Mutations in an antibody Fv against a Rhodococcus DUF3263 protein

The target was a DUF3263 domain-containing protein from Rhodococcus, and the sequence used may represent one domain of it. The binder was an antibody Fv made of heavy-chain (HC) and light-chain (LC) variable domains. All structures and binding effects described here were computed, and none was measured.

Target sequence: MPDIDHSMITFAKRWSPYGGGDEYILPEFGITPMLFYQRLHTTLERKFVEGLDLTTRLSLREFCARKLARNTVRVE

Starting design: VH: EVQLVESGGGLVQPGGSLRLSCAASGFTSSNPATHWVRQAPGKGLEWVAYINPNAGTIYYADSVKGRFTISADTSKNTAYLQMNSLRAEDTAVYYCARPNPKNMSPALAYWGQGTLVTVSS VL: DIQMTQSPSSLSASVGDRVTITCRASQSIDDELAWYQQKPGKAPKLLIYSTDTLQSGVPSRFSGSRSGTDFTLTISSLQPEDFATYYCQQHGTMPLTFGQGTKVEIK

The two are predicted to dock like this:
């Protein structure tokens, strides 16, 4: 089976142009969308990912950051 | 079981408006990301618009920006395409289409049978 | 925008022939390409997505492949019911774009 980081990156590449596949994350990965984007953002910051070009890597990092910021902006 | 049904097509004069509906039934998933794709008579397929109500994401083809508005009523499992300032080149069969979530792909697995829009004097 | 250039625009072939249709993307789309079949008066039908993944219910004589930005749909043994127009479509970047179509006629 492909490793979990590869599967998460493949999923994010596929769905980020569509605004994300958040409703599919729990069924597919068994984690919440927030945890998914936290882990993916960390992975894209800390790892060289074979076969992932720089432009796509930076775009996915920014997409993750936007998702995380959206979910943490609940200040009264 | 799974069906998409378009409605609202018809004959309209240039500058007029129409509202198309895409009613979905038989889907077990509640997230109605929906595309509109059109085909002018004797021509190829042209993607028109996309909405994902869950993500709050909307995109339009350049040819329709500012004139068409896509929306959705998730409680009715229905998407809409409000078409304003219609032109002769908007004459086409309009399909709504959706991905199959089980494919884990955005490719358009489900299509309605289309509704004809004719824009003519 | 990513342009999808499909060739040939039409072809004629006999039942049993191997048919290939090509589609070139104007820039990289990874493997995010689908193929659709459309018969006159009908909605398009998804055949293949993600370059080479067969949609459920599609006969195994249909296959897809890729070399760089060149994508190929192959029908290994053409059947009478395969008379149709075929479209490629990239699904990796908005706006989504289709090839111009290839009409397959059976002699």
């Amino acid at each position: 089976m492909p490793d979990i980081d590869h599967s998460m990156i493949t999923f994010a590449k596929r769905w980020s142009p569509y605004g994300g596949g958040d409703e599919y994350i729990l069924p597919e990965f068994g984690i919440t969308p927030m945890l998914f984007y936290q882990r993916l953002h960390t992975t894209l910051e800390r790892k060289f990912v074979e076969g992932l070009d720089l432009t796509t890597r930076l775009s996915l990092r920014e997409f993750c950051a936007r998702k995380l910021a959206r979910n943490t902006v609940r200040v009264e | 079981e799974v069906q998409l049904v378009e409605s609202g097509g018809g004959l309209v004069q240039p500058g007029g408006s129409l509202r198309l509906s895409c009613a979905a039934s038989g889907f077990t998933s509640s997230n109605p990301a929906t595309h509109w794709v059109r085909q002018a008579p004797g021509k190829g397929l042209e993607w028109v618009a996309y909405i994902n109500p869950n993500a709050g994401t909307i995109y339009y083809a350049d040819s329709v920006k500012g004139r068409f508005t896509i929306s959705a009523d998730t409680s009715k499992n229905t998407a809409y395409l409000q078409m304003n300032s219609l032109r002769a080149e908007d004459t086409a069969v309009y399909y709504c289409a959706r991905p199959n979530p089980k494919n884990m792909s955005p490719a358009l697995a489900y299509w309605g049978q289309g509704t004809l829009v004719t824009v003519s004097s | 925008d990513i342009q999808m250039t499909q060739s040939p625009s039409s072809l004629s072939a006999s039942v049993g022939d191997r048919v290939t249709i090509t589609c070139r993307a104007s820039q990289s789309i990874d493997d995010e390409l689908a193929w659709y079949q459309q018969k006159p008066g009908k909605a398009p039908k998804l055949l293949i997505y993600s370059t080479d993944t067969l949609q459920s219910g599609v006969p195994s004589r249909f296959s897809g492949s890729r070399s760089g930005t060149d994508f190929t749909l192959t029908i290994s043994s053409l059947q009478p019911e395969d008379f149709a127009t075929y479209y490629c479509q990239q699904h990796g970047t908005m706006p989504l774009t289709f090839g111009q179509g290839t009409k397959v006629e059976i002699k």

The site centred on a target loop carrying Pro17, Tyr18 and Gly19. Helices on either side presented basic Lys13 and Arg14, aromatic Trp15 and Tyr24, and acidic Glu28. In the starting model, residues from both antibody chains surrounded target Tyr18. Binder residues are marked HC or LC throughout, and unmarked residues belong to the target. Numbering is sequential along each chain and follows no antibody scheme.

(1) The first mutant combined LC Asp30 to Thr with LC Leu96 to Val. LC Asp30 had formed a salt bridge with target Lys13, and LC Leu96 had rested against Tyr18. Predicted binding went down relative to the starting design, which was kept. LC Val96 still reached Tyr18, but LC Thr30 had no stable partner. Losing the charge pair is a plausible cause, although the shorter valine may also have covered the ring less well.

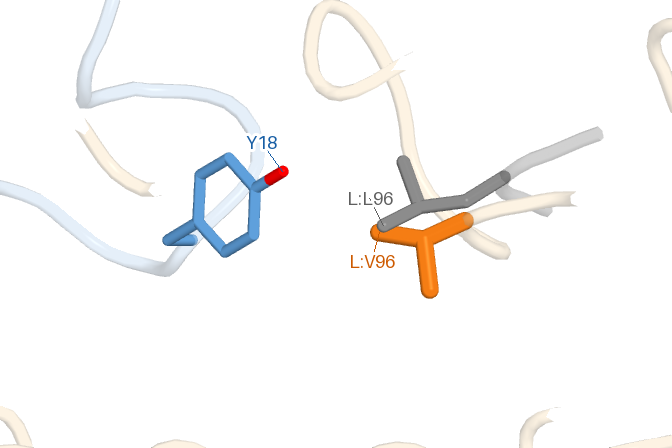
LC Leu96 to Val beside target Tyr18, with the old side chain in gray, the new one in orange and the target in blue. Only one of the repeated predictions is pictured each time, with dashes for its possible hydrogen bonds; the description keeps to bonds found in a majority of the models.

(2) HC Tyr50 to Ile was paired with LC Asp30 to Tyr. HC Tyr50 had both packed against target Tyr18 and hydrogen-bonded to its backbone, while LC Asp30 had paired with Lys13. The mutant was predicted to be strongly affinity-lowering and was discarded. It could not be placed reliably on the target, so its contacts were unknown. An isoleucine side chain cannot hydrogen-bond and tyrosine lacks the negative charge of aspartate, so two polar anchors were probably removed at once.

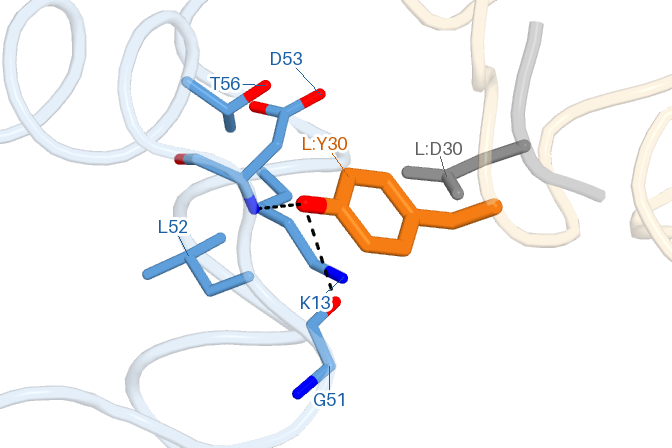
LC Asp30 to Tyr, shown with target Lys13, Leu52, Asp53 and Thr56.

(3) HC Thr57 to Val altered a CDR-H2 residue lying against target Gly19. This mutant was predicted to outbind the starting design and became the best design so far. HC Val57 kept the contact, and HC Asn52 gained a hydrogen bond to the backbone of Tyr18. Valine has nearly the shape of threonine, with a methyl in place of the hydroxyl. The nonpolar group may have sat better on the flat surface that glycine leaves exposed, letting CDR-H2 settle against the target loop.

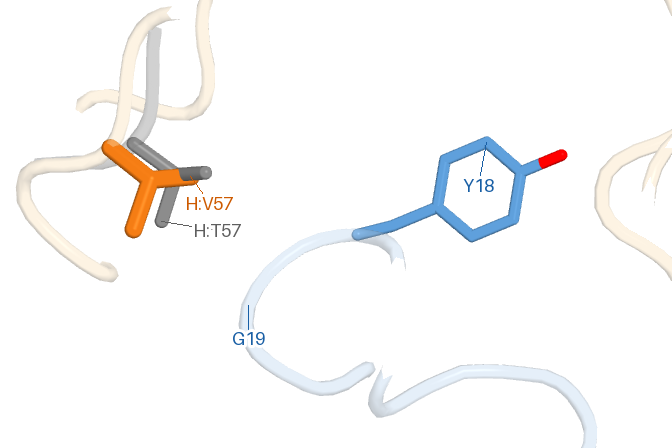
HC Thr57 to Val, shown with target Tyr18 and Gly19.

(4) HC Pro101 to Ile changed a CDR-H3 residue that had packed against target Tyr24. Predicted affinity was essentially unchanged, and the mutation was not retained. HC Ile101 met the same tyrosine. Either nonpolar side chain apparently served, which suggests that the rigid proline ring was not essential here.

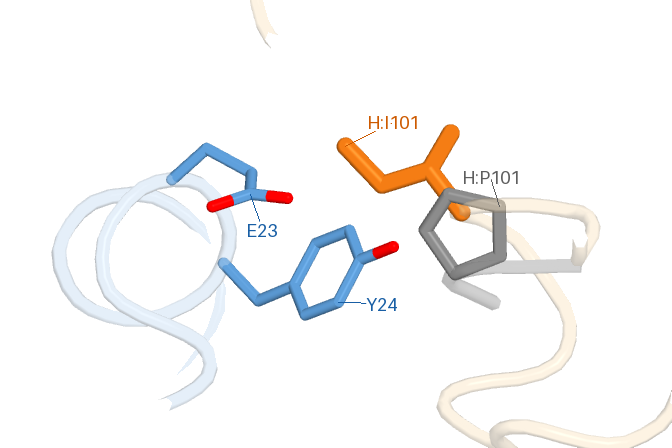
HC Pro101 to Ile, shown with target Glu23 and Tyr24.

(5) HC Met104 to Ile and HC Pro106 to Leu were made together in CDR-H3. The methionine had touched target Phe11 and Glu28, and its backbone had hydrogen-bonded to Arg14. The proline had been nestled against Arg14, Trp15 and Tyr18. Predicted binding was far worse than that of the best design so far, and both mutations were dropped. No dependable model of the complex emerged. A branched side chain at HC 104 may have fitted poorly, or leucine may have crowded the space at HC 106 while freeing a backbone that proline had restrained.

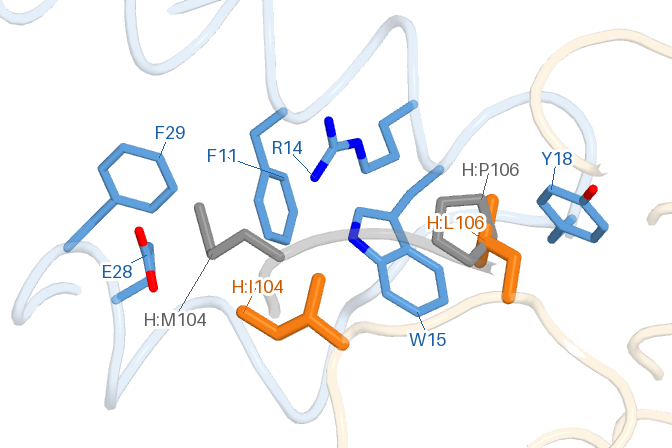
HC Met104 to Ile and HC Pro106 to Leu among target Phe11, Arg14, Trp15, Tyr18 and Glu28.

(6) HC Met104 to Lys was combined with LC His91 to Thr. HC Met104 had contacted target Phe11, Arg14 and Glu28, and the backbone of LC His91 had hydrogen-bonded to Tyr18. The computed affinity exceeded that of the best design so far, and both mutations were carried forward. HC Lys104 gave up the Phe11 contact but formed a salt bridge with Glu28. The backbone hydrogen bonds at both positions survived, and LC Asp31 gained a salt bridge with Arg14. Lysine is long and unbranched like methionine and adds a charge complementary to glutamate. That makes it an attractive explanation, but a contribution from LC Thr91 could not be excluded.

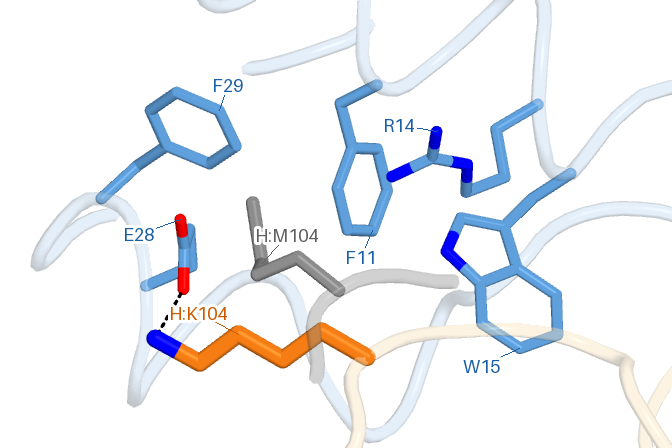
HC Met104 to Lys, shown with target Phe11, Arg14, Trp15 and Glu28.

(7) This mutant carried HC Pro99 to Ile and LC Thr93 to Ala. Neither original residue had made a persistent contact with the target. Predicted binding went up, and the mutant became the best design so far. HC Ile99 packed against both Trp15 and Tyr24, whereas LC Ala93 only grazed Pro17. New nonpolar contact with two aromatic rings was the likelier source of the gain, although neither mutation was tested alone.

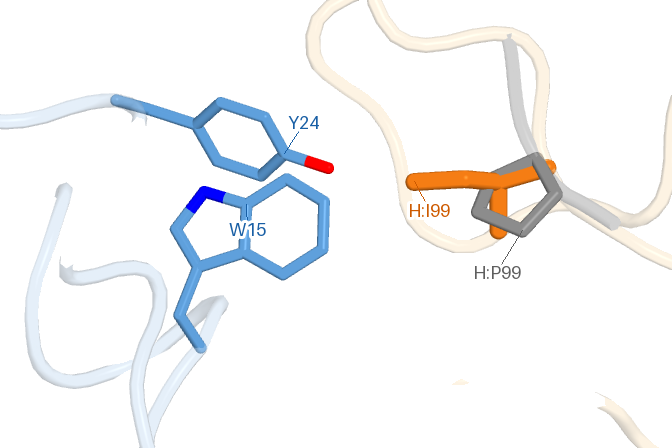
HC Pro99 to Ile, shown with target Trp15 and Tyr24.

(8) HC Ala55 to Ser accompanied LC Gly92 to Thr. HC Ala55 had lain against target Gly19 and, in this design, hydrogen-bonded to Arg70 through its backbone. LC Gly92 had brushed Pro17. The models marked the pair as strongly affinity-lowering, and it was set aside. HC Ser55 kept the Arg70 bond but lost the Gly19 contact, while LC Thr92 remained marginal to Pro17. Arg14 also lost its salt bridge with LC Asp31 and its packing with LC Glu32. A hydroxyl may have been unwelcome beside Gly19, or replacing the flexible glycine may have shifted the light-chain loops.

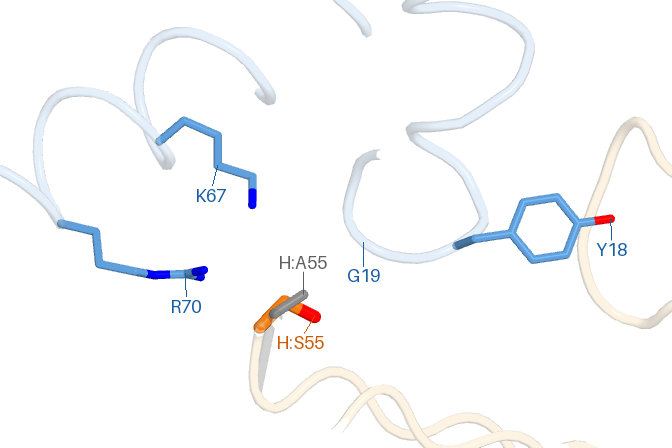
HC Ala55 to Ser, shown with target Tyr18, Gly19, Lys67 and Arg70.

(9) HC Tyr50 to Lys was paired with LC Glu32 to Ala. HC Tyr50 had held target Tyr18 by packing and a hydrogen bond, and LC Glu32 had lain along Arg14 and formed a salt bridge with it. The mutant was predicted to underperform the best design so far by a wide margin and was not kept. Its position on the target was uncertain. Lysine would replace an aromatic wall beside Tyr18 with a flexible, charged chain, and alanine would deprive Arg14 of a counter-charge. Either could account for the result.

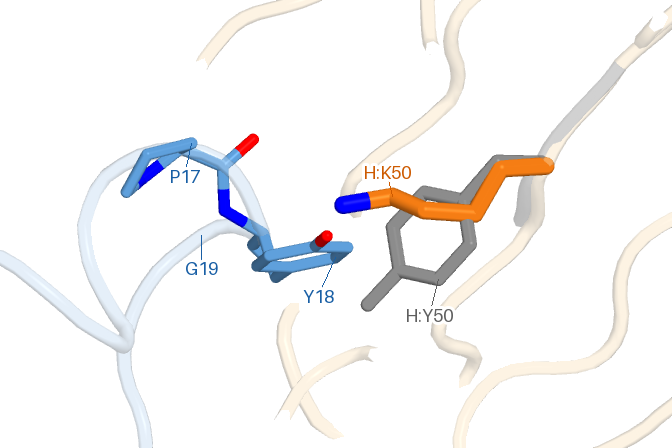
HC Tyr50 to Lys, laid onto the earlier design's pose, with target Pro17, Tyr18 and Gly19.

(10) HC Pro101 to Leu was combined with LC Asp31 to Gln. The proline had contacted target Tyr24, and the aspartate had formed a salt bridge with Arg14. Expected affinity was about the same, so the best design so far stood. HC Leu101 packed against Tyr24 and added a backbone hydrogen bond to it, and HC Lys104 also reached that residue. LC Gln31 made no lasting contact. Gains at Tyr24 may have offset the lost salt bridge, or that bridge may have mattered little with LC Glu32 still present.

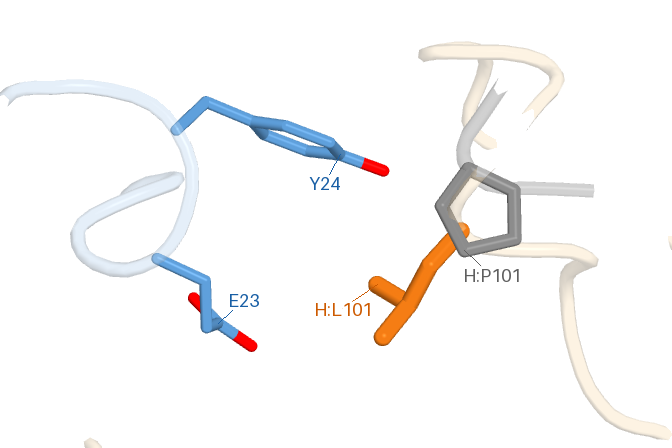
HC Pro101 to Leu beside target Glu23 and Tyr24.

(11) HC Pro106 to Lys and LC Leu96 to Phe altered two neighbours of target Tyr18. Both had packed against it, and the proline had also touched Arg14 and Trp15. Modelled binding was much worse than that of the best design so far, and the mutant was dropped. No trustworthy binding arrangement was found. Two larger side chains may have overfilled the space around Tyr18, and the lysine would have brought positive charge close to Arg14.

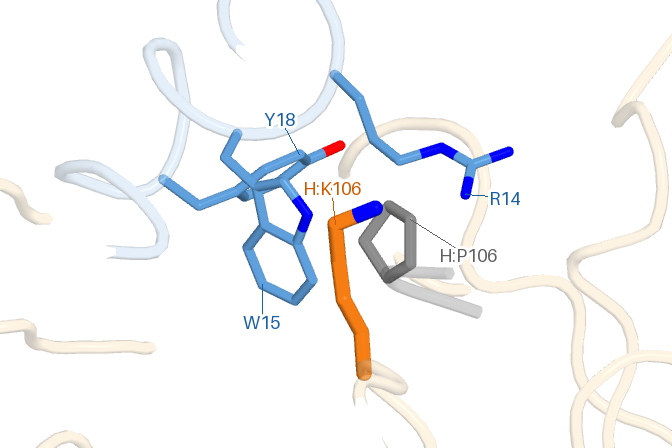
HC Pro106 to Lys, shown with target Arg14, Trp15 and Tyr18.

(12) LC Ser50 to Trp enlarged a CDR-L2 residue that had made only glancing contact with target Arg14. The predicted affinity trailed that of the best design so far, and serine was retained. LC Trp50 did pack against Arg14, but the backbone hydrogen bond from HC Lys104 to that residue disappeared. Tryptophan often stacks well on arginine. Here its bulk probably disturbed an arginine that was already well engaged.

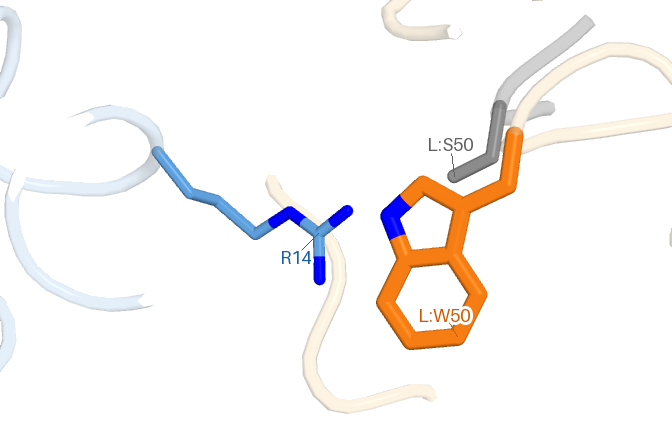
LC Ser50 to Trp beside target Arg14.

(13) LC Ala93 to Val changed a residue that had just reached target Pro17. Predicted binding stayed about where it was, and alanine was kept. LC Val93 had no consistent contact with the target. The position appeared peripheral, in keeping with the inference that HC Ile99 supplied most of the gain in mutant 7.

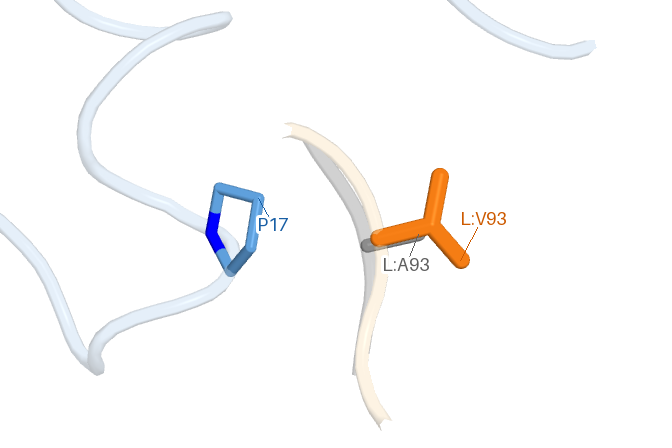
LC Ala93 to Val near target Pro17.

(14) HC Ser29 to Thr added a methyl group to a CDR-H1 residue with no stable target contact. The mutation was computed to be affinity-preserving and was not carried forward. HC Thr29 likewise stayed clear of the target, so the extra methyl presumably had nothing to pack against.

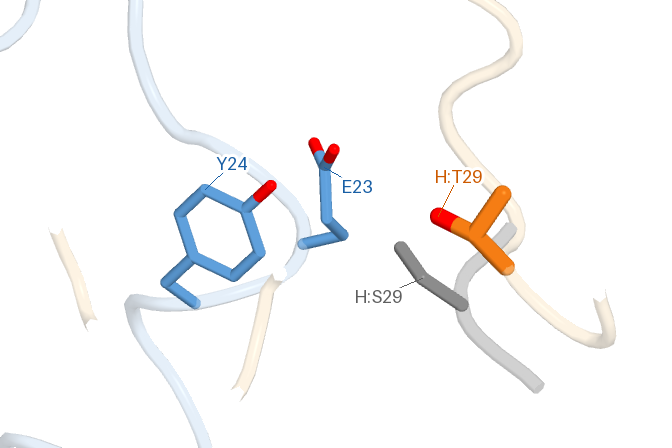
HC Ser29 to Thr, shown with target Glu23 and Tyr24.

(15) HC Tyr59 to Phe removed the hydroxyl from a ring that had lightly touched target Pro17. The mutant was predicted to roughly match the best design so far, which stayed in place. HC Phe59 made the same faint contact, suggesting that the hydroxyl contributed little in this arrangement.

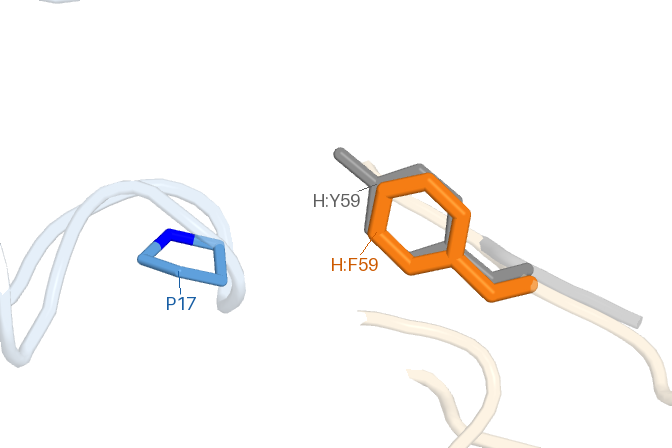
HC Tyr59 to Phe near target Pro17.

(16) HC Tyr50 to Gly was combined with HC Ala55 to Thr. HC Tyr50 had packed against and hydrogen-bonded to target Tyr18, while HC Ala55 had contacted Gly19 and Arg70. Predicted affinity was greatly reduced, and neither mutation was kept. HC Gly50 made no steady contact, and HC Thr55 only skimmed Glu23. Tyr18 lost its packing with HC His35 and its hydrogen bond with HC Asn52, and the salt bridge from HC Lys104 to Glu28 broke. HC Asn52 instead bonded to Glu23, while HC Tyr59 packed on Tyr18 and bonded to the Pro17 backbone. Removing one wall of the Tyr18 pocket, perhaps compounded by the bulkier HC 55, seems to have shifted the interface into a poorer arrangement.

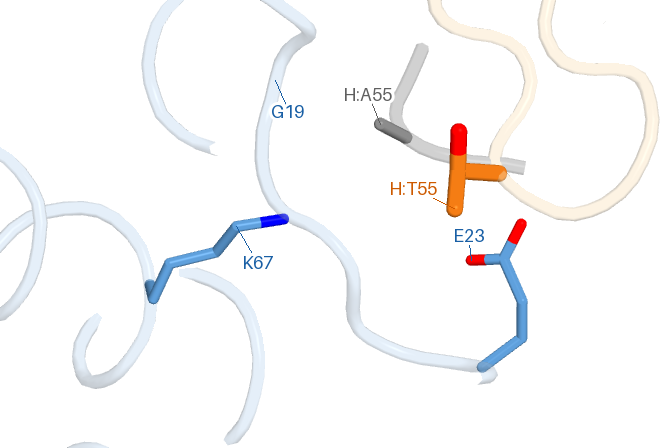
HC Ala55 to Thr, shown with target Gly19, Glu23 and Lys67.

The best design overall was mutant 7, which carried HC Thr57 to Val, HC Pro99 to Ile, HC Met104 to Lys, LC His91 to Thr and LC Thr93 to Ala. It was predicted to bind far better than the starting design, and its interface was modelled with confidence.

Final design: VH: EVQLVESGGGLVQPGGSLRLSCAASGFTSSNPATHWVRQAPGKGLEWVAYINPNAGVIYYADSVKGRFTISADTSKNTAYLQMNSLRAEDTAVYYCARINPKNKSPALAYWGQGTLVTVSS VL: DIQMTQSPSSLSASVGDRVTITCRASQSIDDELAWYQQKPGKAPKLLIYSTDTLQSGVPSRFSGSRSGTDFTLTISSLQPEDFATYYCQQTGAMPLTFGQGTKVEIK

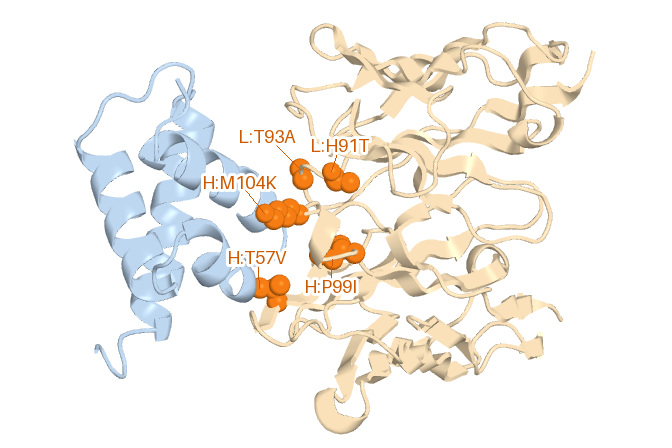
The whole final complex, with the target in pale blue, the binder in pale orange and the side chains that differ from the start as orange spheres.

The predictions favored a binder that enclosed target Tyr18 with HC His35, HC Tyr50, HC Pro106, LC Met94 and LC Leu96, and secured it with hydrogen bonds from HC Tyr50, HC Asn52 and the LC Thr91 backbone. Gly19 appeared to suit small nonpolar partners, namely HC Ala55 and HC Val57. Trp15 and Tyr24 were served by aliphatic packing from HC Ile99, with proline, isoleucine or leucine tolerated at HC 101. Complementary charges completed the interface: LC Asp30 faced Lys13, LC Glu32 and the possibly dispensable LC Asp31 faced Arg14, and HC Lys104 faced Glu28. HC Asn31, which was never varied, hydrogen-bonded to Glu23.

The predictions disfavored replacing HC Tyr50, HC Pro106 or LC Leu96, neutralizing LC Asp30 or LC Glu32, and enlarging HC Ala55 or LC Gly92. Each of these was tested only alongside another mutation, so its individual cost remained uncertain. A bulky tryptophan at LC 50 lowered predicted binding on its own, while conservative changes at the periphery, at HC 29, HC 59 and LC 93, made little difference.